The target was a DUF7736 domain-containing protein, and the sequence used may be just one domain of it. Its binding site combined a largely hydrophobic helical surface with an adjoining loop that ends in a run of acidic residues.

Target sequence: MTKREAAVLEIYTGTVMLEEDDRKYTQQYIEKLLGRSFSYVELLNENFTAELKERAKPDFLEICRNATDD

Starting binder, a 75-residue minibinder with four helices: DSFRRFVRAARRGNPEEARRNFVRFAREVGARSSSRRSRRRFRRRVRGGDLETAFERFLAAVREFVEEEDELESQ

Backbone model:
Amino acid sequence: MTKREAAVLEIYTGTVMLEEDDRKYTQQYIEKLLGRSFSYVELLNENFTAELKERAKPDFLEICRNATDD
Amino acid sequence: DSFRRFVRAARRGNPEEARRNFVRFAREVGARSSSRRSRRRFRRRVRGGDLETAFERFLAAVREFVEEEDELESQ
Repeated sequence: MTKREAAVLEIYTGTVMLEEDDRKYTQQYIEKLLGRSFSYVELLNENFTAELKERAKPDFLEICRNATDD
Repeated sequence: DSFRRFVRAARRGNPEEARRNFVRFAREVGARSSSRRSRRRFRRRVRGGDLETAFERFLAAVREFVEEEDELESQ
């Protein structure tokens, strides 16, 4: 599993997967989902994180499909 | 890879197998950390109660995947 895939899983499940230096992968993924930079204050907003989860859903489903493909 | 086995076990409805593979997956993620300190901290969290919470969240997410796949296949 790549660091980028771990970032997808983190955003979708709400479970911390990446720490310290690896936090950059999560930040980059969130910026990709939004098409803009963001403030860490925004992560305290439940509506914001729910939107991130919705935007991450196709990537999460693809990871699961790839995991079940032969 | 352990995430693959976790997803497959969850799809089959085998919670004991799913849990075993989730623990292996969490270990693999910790081993891939770019920092020794992060790897050690992650492994400690896996041993603690945080693992149970993480497992429940991942299992729920994979069940959503399974339900959506079943709906597509029935069309």

At the start, binder helices 1 and 4 covered the target's helical surface, including L9, L61, I63 and A67, while helix 2 met target M1 and M17 and helix 3 faced target E19 and E20. All structures and binding outcomes described here were predicted by a model, and none was measured. Each design was compared with the best one so far, called the parent sequence.

## Design 1: S33Q

Binder S33, in the loop between helices 2 and 3, only grazed target K3 and D22. With glutamine there, the design came out far ahead in the prediction.

Q33 hydrogen-bonded to the backbone of target M17 and E19, and binder R37, R41 and F42 gained packing against target E20, E19 and M17, respectively. The longer side chain probably let its amide reach backbone groups that serine could not, settling helix 3 against the acidic loop. This became the parent sequence.

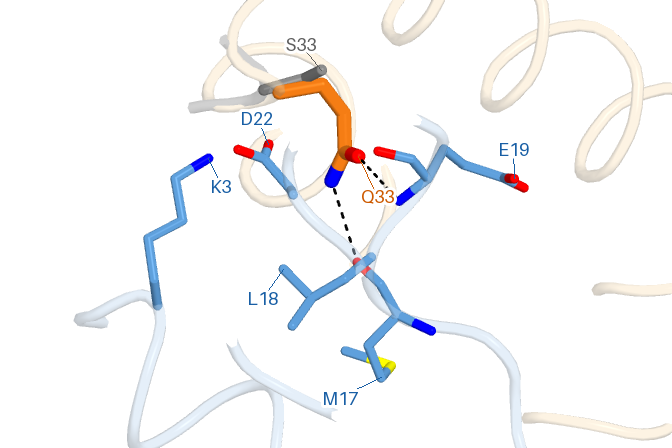
S33Q near target M17 and E19, with the old side chain gray, the new one orange and target residues blue. Only one of the repeated predictions is pictured each time, with dashes for its possible hydrogen bonds; the text goes by what most predictions agree on, which may be fewer bonds.

## Design 2: S38H

In helix 3, binder S38 rested against target E19. Histidine was predicted to be deleterious and was dropped.

H38 lay against target E20 instead, while binder R37 lost its packing and salt bridge with E20, and binder S34 lost its hydrogen bond to target D22. The ring may have crowded out its neighbors.

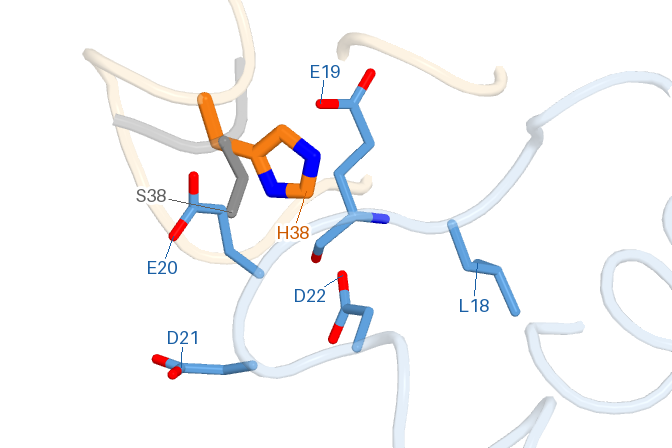
S38H beside target E19, E20 and D22.

## Design 3: F3L+R45L

Binder F3 in helix 1 sat against target M1, L9 and I63, and R45 in helix 3 touched target V16 and formed a salt bridge with E19. The double mutant was far inferior by the score and was discarded.

The model could not place this binder reliably, so there were no new contacts to read. Shrinking a hydrophobic anchor and removing a charge pair were both plausible causes.

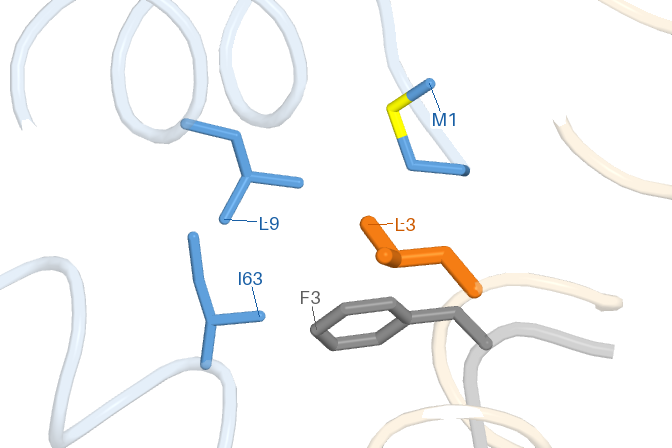
F3L with target M1, L9 and I63.

## Design 4: R45M+F58Q+F65L

Along with binder R45, the partner of target E19, this changed two helix 4 residues: F58, which covered target L9, T13, T15 and M17, and F65, which lay on target L61, C64 and R65. The combination was predicted to be very harmful, and the parent sequence stayed.

Again no dependable binding mode emerged. Losing both aromatic rings and a positive charge probably removed too much, though the blame could not be divided.

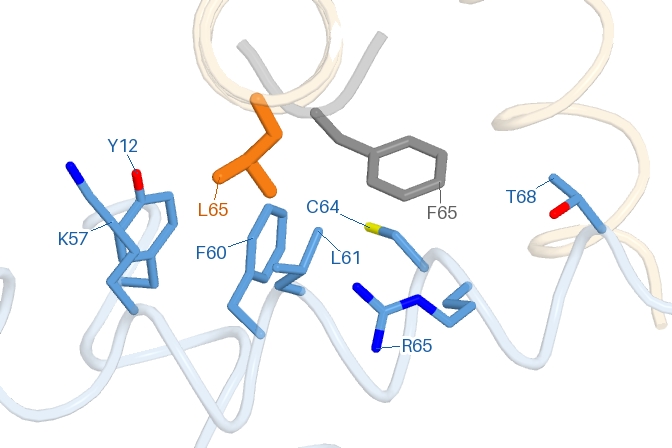
F65L among target L61, C64 and R65.

## Design 5: S38A+E64I

Binder S38 contacted target E19, and E64 in helix 4 hydrogen-bonded to target Y12. Together the mutations were predicted to be beneficial, and both were carried forward.

A38 fitted against target E19 and E20, whereas I64 only brushed target Y12 and K57. Alanine is small and favors helices, which may have suited this tight spot, but neither mutation was tried alone.

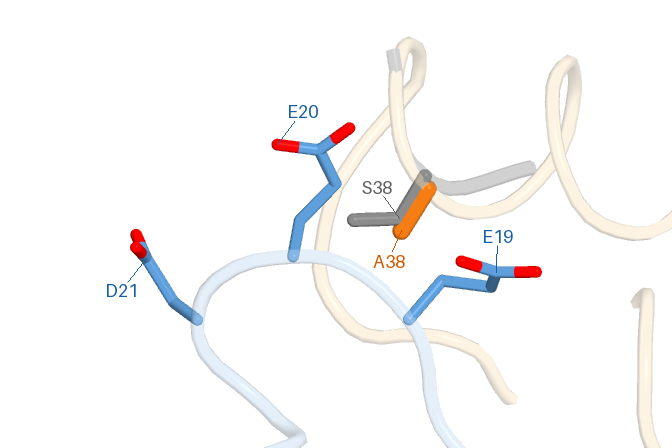
S38A next to target E19, E20 and D21.

## Design 6: R4V+R45F+R57T

Binder R4 in helix 1 touched target A67 and paired with D70, R45 engaged target V16 and E19, and R57 in helix 4 met target T13 and hydrogen-bonded to the G14 backbone. This design came out behind in the prediction and was not kept.

V4 and T57 retained the packing without the polar interactions, and F45 had no lasting contact. Losing salt bridges to acidic target residues likely outweighed the gains elsewhere, such as a hydrogen bond from binder R8 to the target A67 backbone.

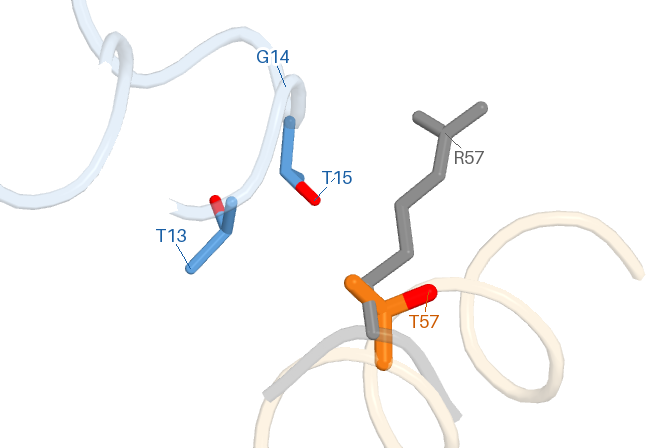
R57T alongside target T13, G14 and T15.

## Design 7: N14D+V46M+E68H

Binder loop residues N14 and V46 had no consistent contact with the target, while E68 in helix 4 formed a salt bridge with target K57. The result was superior by the score, so all three mutations entered the parent sequence.

H68 leaned on target L61, M46 skimmed target T15 and V16, and D14 remained out of contact. Binder R45 also gained a hydrogen bond to the target V16 backbone. That bond or the new packing may have repaid the lost salt bridge, but no single mutation could be credited.

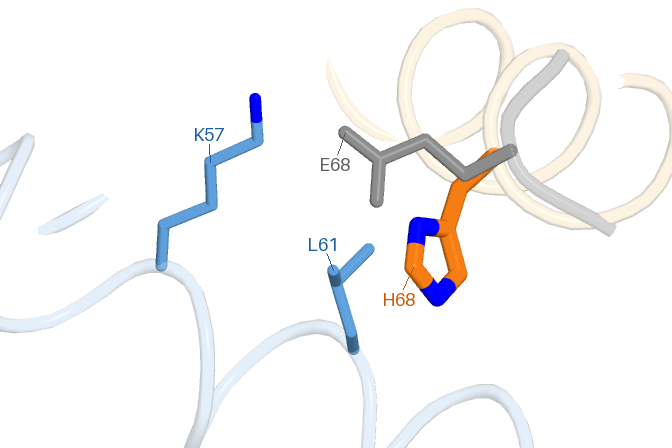
E68H with target K57 and L61.

## Design 8: R37K+R57T+F58S

Binder R37 in helix 3 formed a salt bridge with target E20, R57 met target T13 and G14, and F58 covered the patch around target L9 and M17. Replacing them was predicted to be harmful, and the design was set aside.

K37 preserved the salt bridge and T57 hydrogen-bonded to target T15, but S58 hardly reached target T13 and T15. The lost hydrophobic packing seemed the likeliest cost.

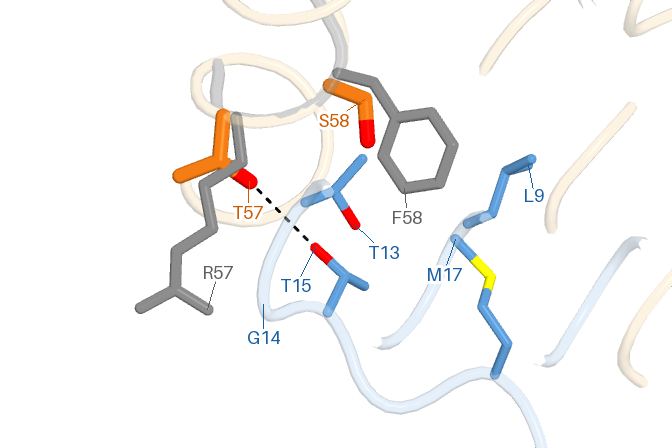
F58S and R57T near target L9, T13, G14, T15 and M17.

## Design 9: R37Y

Binder R37 both lay against target E20 and paired with its charge. Tyrosine was predicted to be about neutral, and the parent sequence kept arginine.

Y37 held the packing without the salt bridge. That charge pair appeared dispensable, perhaps because binder R41 also paired with E20.

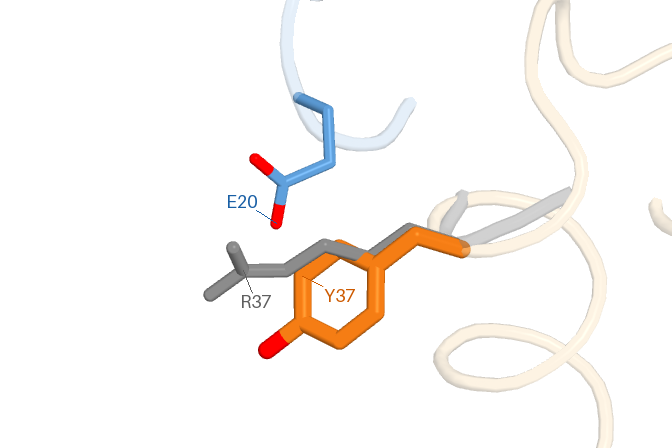
R37Y beside target E20.

## Design 10: R8M+F58S

In helix 1, binder R8 hydrogen-bonded to the backbone of target T68, while F58 spanned target L9, T13, T15 and M17. The pair fell behind the parent sequence in the prediction and was dropped.

M8 touched T68 without the hydrogen bond, and S58 only grazed T13, although binder A54 gained packing on target T15. Both designs containing F58S had lost ground, suggesting that serine was too small and polar here, though it was never isolated.

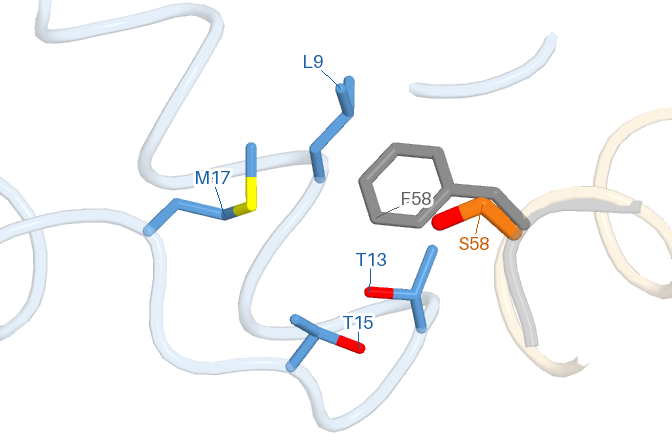
F58S with target L9, T13, T15 and M17.

## Design 11: R45F+A54N

Binder R45 lay along target V16, hydrogen-bonded to its backbone and paired with E19, while A54 in helix 4 made marginal contact with target T15. By the score this design was inferior, so it was not retained.

F45 and N54 both settled against T15, and binder F25 lost contact with target L9. A phenyl ring offers neither charge nor a hydrogen bond donor, which probably made it a poor substitute for arginine.

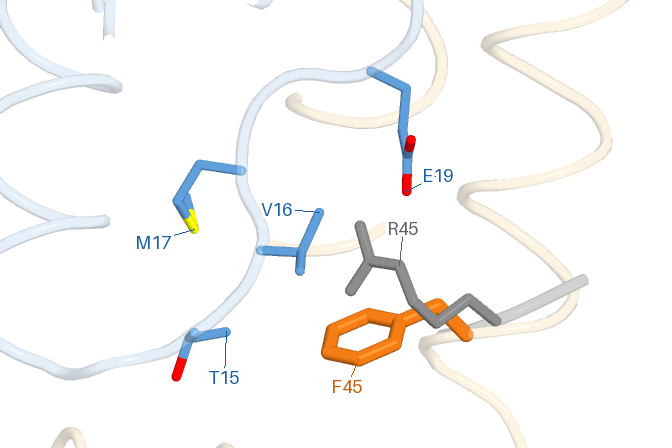
R45F near target T15, V16 and E19.

## Design 12: R41N+I64Y+F65K

Binder R41 in helix 3 contacted target E19 and formed a salt bridge with E20, I64 brushed target Y12 and K57, and F65 covered target L61, C64 and R65. These mutations were predicted to be strongly deleterious and were discarded.

N41 traded the salt bridge for a hydrogen bond, and Y64 rested on K57. K65 still touched L61 but brought a positive charge close to target R65, so repulsion may have compounded the loss of aromatic packing.

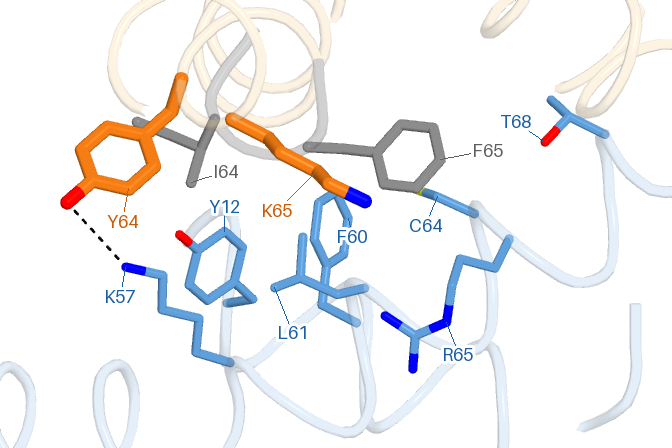
F65K and I64Y among target Y12, K57, L61, C64 and R65.

## Design 13: S34A+R45H

Binder loop residue S34 hydrogen-bonded to target K3 and D22, and R45 held target V16 and E19. The prediction put this design far behind, leaving the parent sequence unchanged.

Neither new residue kept a stable contact, and the binder shifted on the target. Alanine lacks the hydroxyl, and histidine is shorter than arginine and mostly uncharged, so the hold on the acidic loop probably failed from both sides.

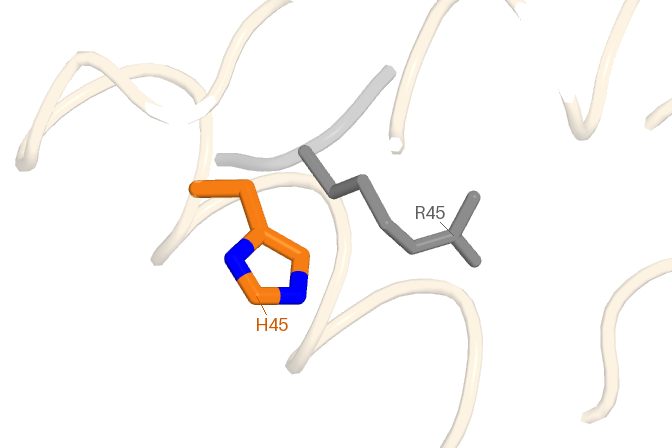
R45H, with the old binder laid onto the new pose and no target residue near enough to draw.

## Design 14: F3I+I64F

Binder F3 nestled among target M1, L9, I63 and A67, whereas I64 scarcely met target Y12 and K57. The exchange was predicted to be very harmful and was not adopted.

F64 gained packing on target K57 and L61, but I3 had no persistent contact, and binder V7 and R8 let go of target T68. Helix 1 may have needed the reach of phenylalanine, although F64 could also have displaced binder H68, which lost its contact with L61.

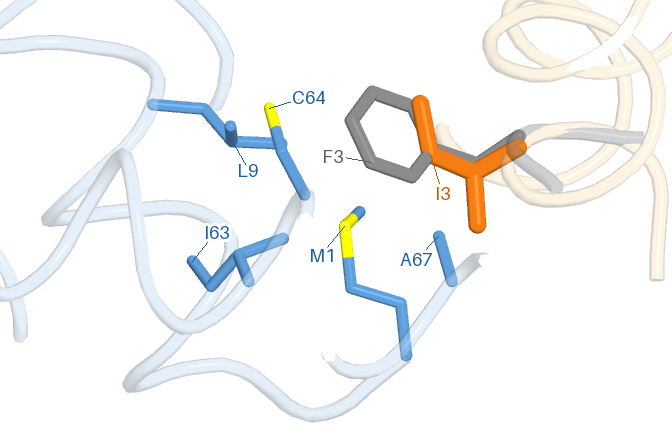
F3I with target M1, L9, I63 and A67.

## Design 15: Q33N+F65H

Binder Q33 bonded to the backbone of target M17 and E19, and F65 sat on target L61, C64 and R65. This design proved far inferior by the score and was dropped.

The binder moved, and neither N33 nor H65 engaged the target consistently. Asparagine keeps the amide but is one carbon shorter, so it may have fallen short of the backbone, while histidine probably offered too little hydrophobic surface.

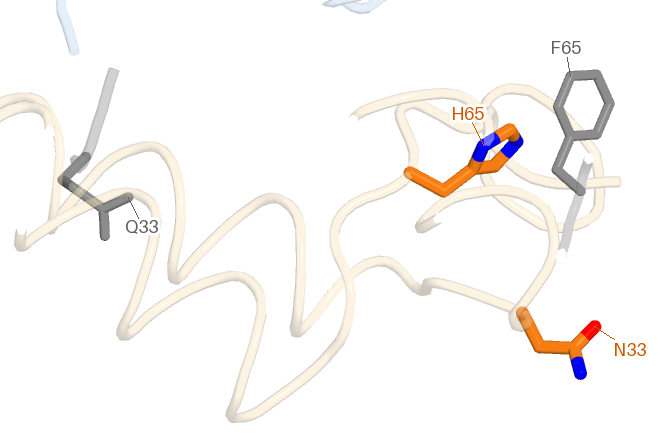
F65H and Q33N, with the old binder overlaid on the new pose and no target residue close enough to show.

## Design 16: S34N+A38V

Binder S34 made hydrogen bonds with target K3 and D22, and A38 fitted against target E19 and E20. Enlarging both was predicted to be strongly deleterious, and neither change was kept.

N34 lost those bonds. V38 retained its contacts, but binder R37 and R41 lost their packing on the acidic loop. As with S38H, extra bulk may have disturbed a close fit.

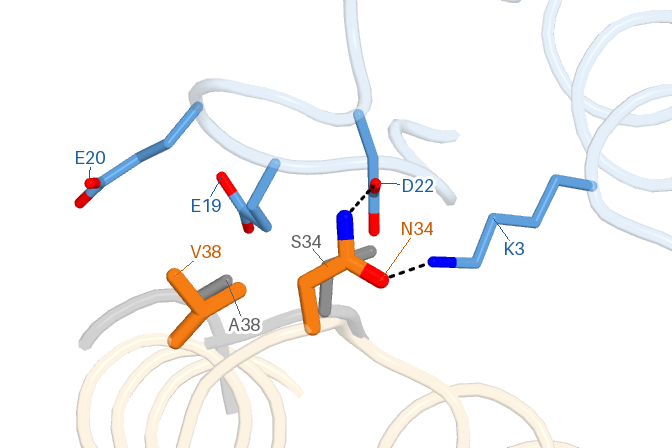
A38V and S34N near target K3, E19, E20 and D22.

## Design 17: F65Q

Here binder F65, which lay across target L61, C64 and R65, was changed alone. Glutamine came out far behind in the prediction and was rejected.

Q65 still touched L61 and C64 but no longer R65, and binder R8 lost its hydrogen bond to the target T68 backbone. A flexible polar amide apparently could not replace a broad hydrophobic ring, consistent with the designs carrying leucine, lysine or histidine here.

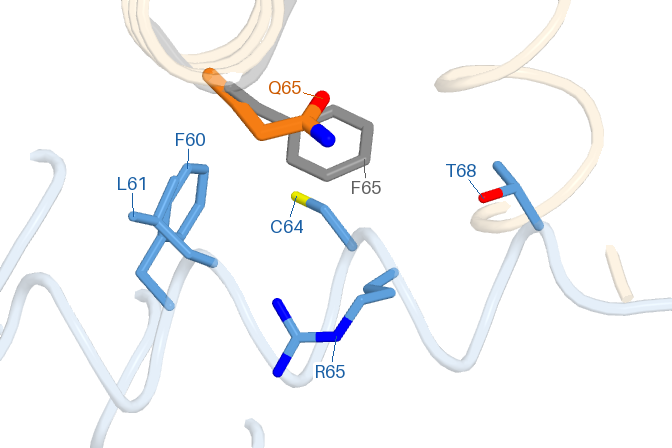
F65Q among target L61, C64, R65 and T68.

## What the target favored

The best overall was design 7, which carried N14D+S33Q+S38A+V46M+E64I+E68H and came out far ahead of the starting binder in the prediction.

Final sequence: DSFRRFVRAARRGDPEEARRNFVRFAREVGARQSSRRARRRFRRRMRGGDLETAFERFLAAVRIFVEHEDELESQ

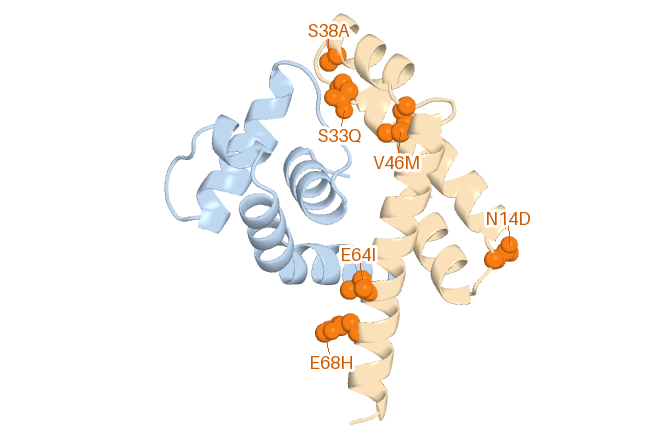
The final complex, with the target pale blue, the binder pale orange and side chains that differ from the start as orange spheres.

On the target's hydrophobic surface, the predictions favored phenylalanine at binder positions 3 (against target M1, L9, I63 and A67), 58 (against L9, T13, T15 and M17) and 65 (against L61, C64 and R65). The evidence was most direct at 65, the only one of these mutated alone.

Along the target's acidic loop, they favored polar side chains of suitable length: binder Q33 to reach the backbone, S34 to bond with target K3 and D22, and R41 and R45 to pair with target E20 and E19. Of these, only Q33 was isolated by a single mutation. Binder position 38 did best as a small residue, while 37 tolerated tyrosine.

The predictions argued against smaller or polar replacements for the aromatic anchors, positive charge beside target R65, bulk at binder positions 34 and 38, and giving up binder R45, since every design lacking it fell behind.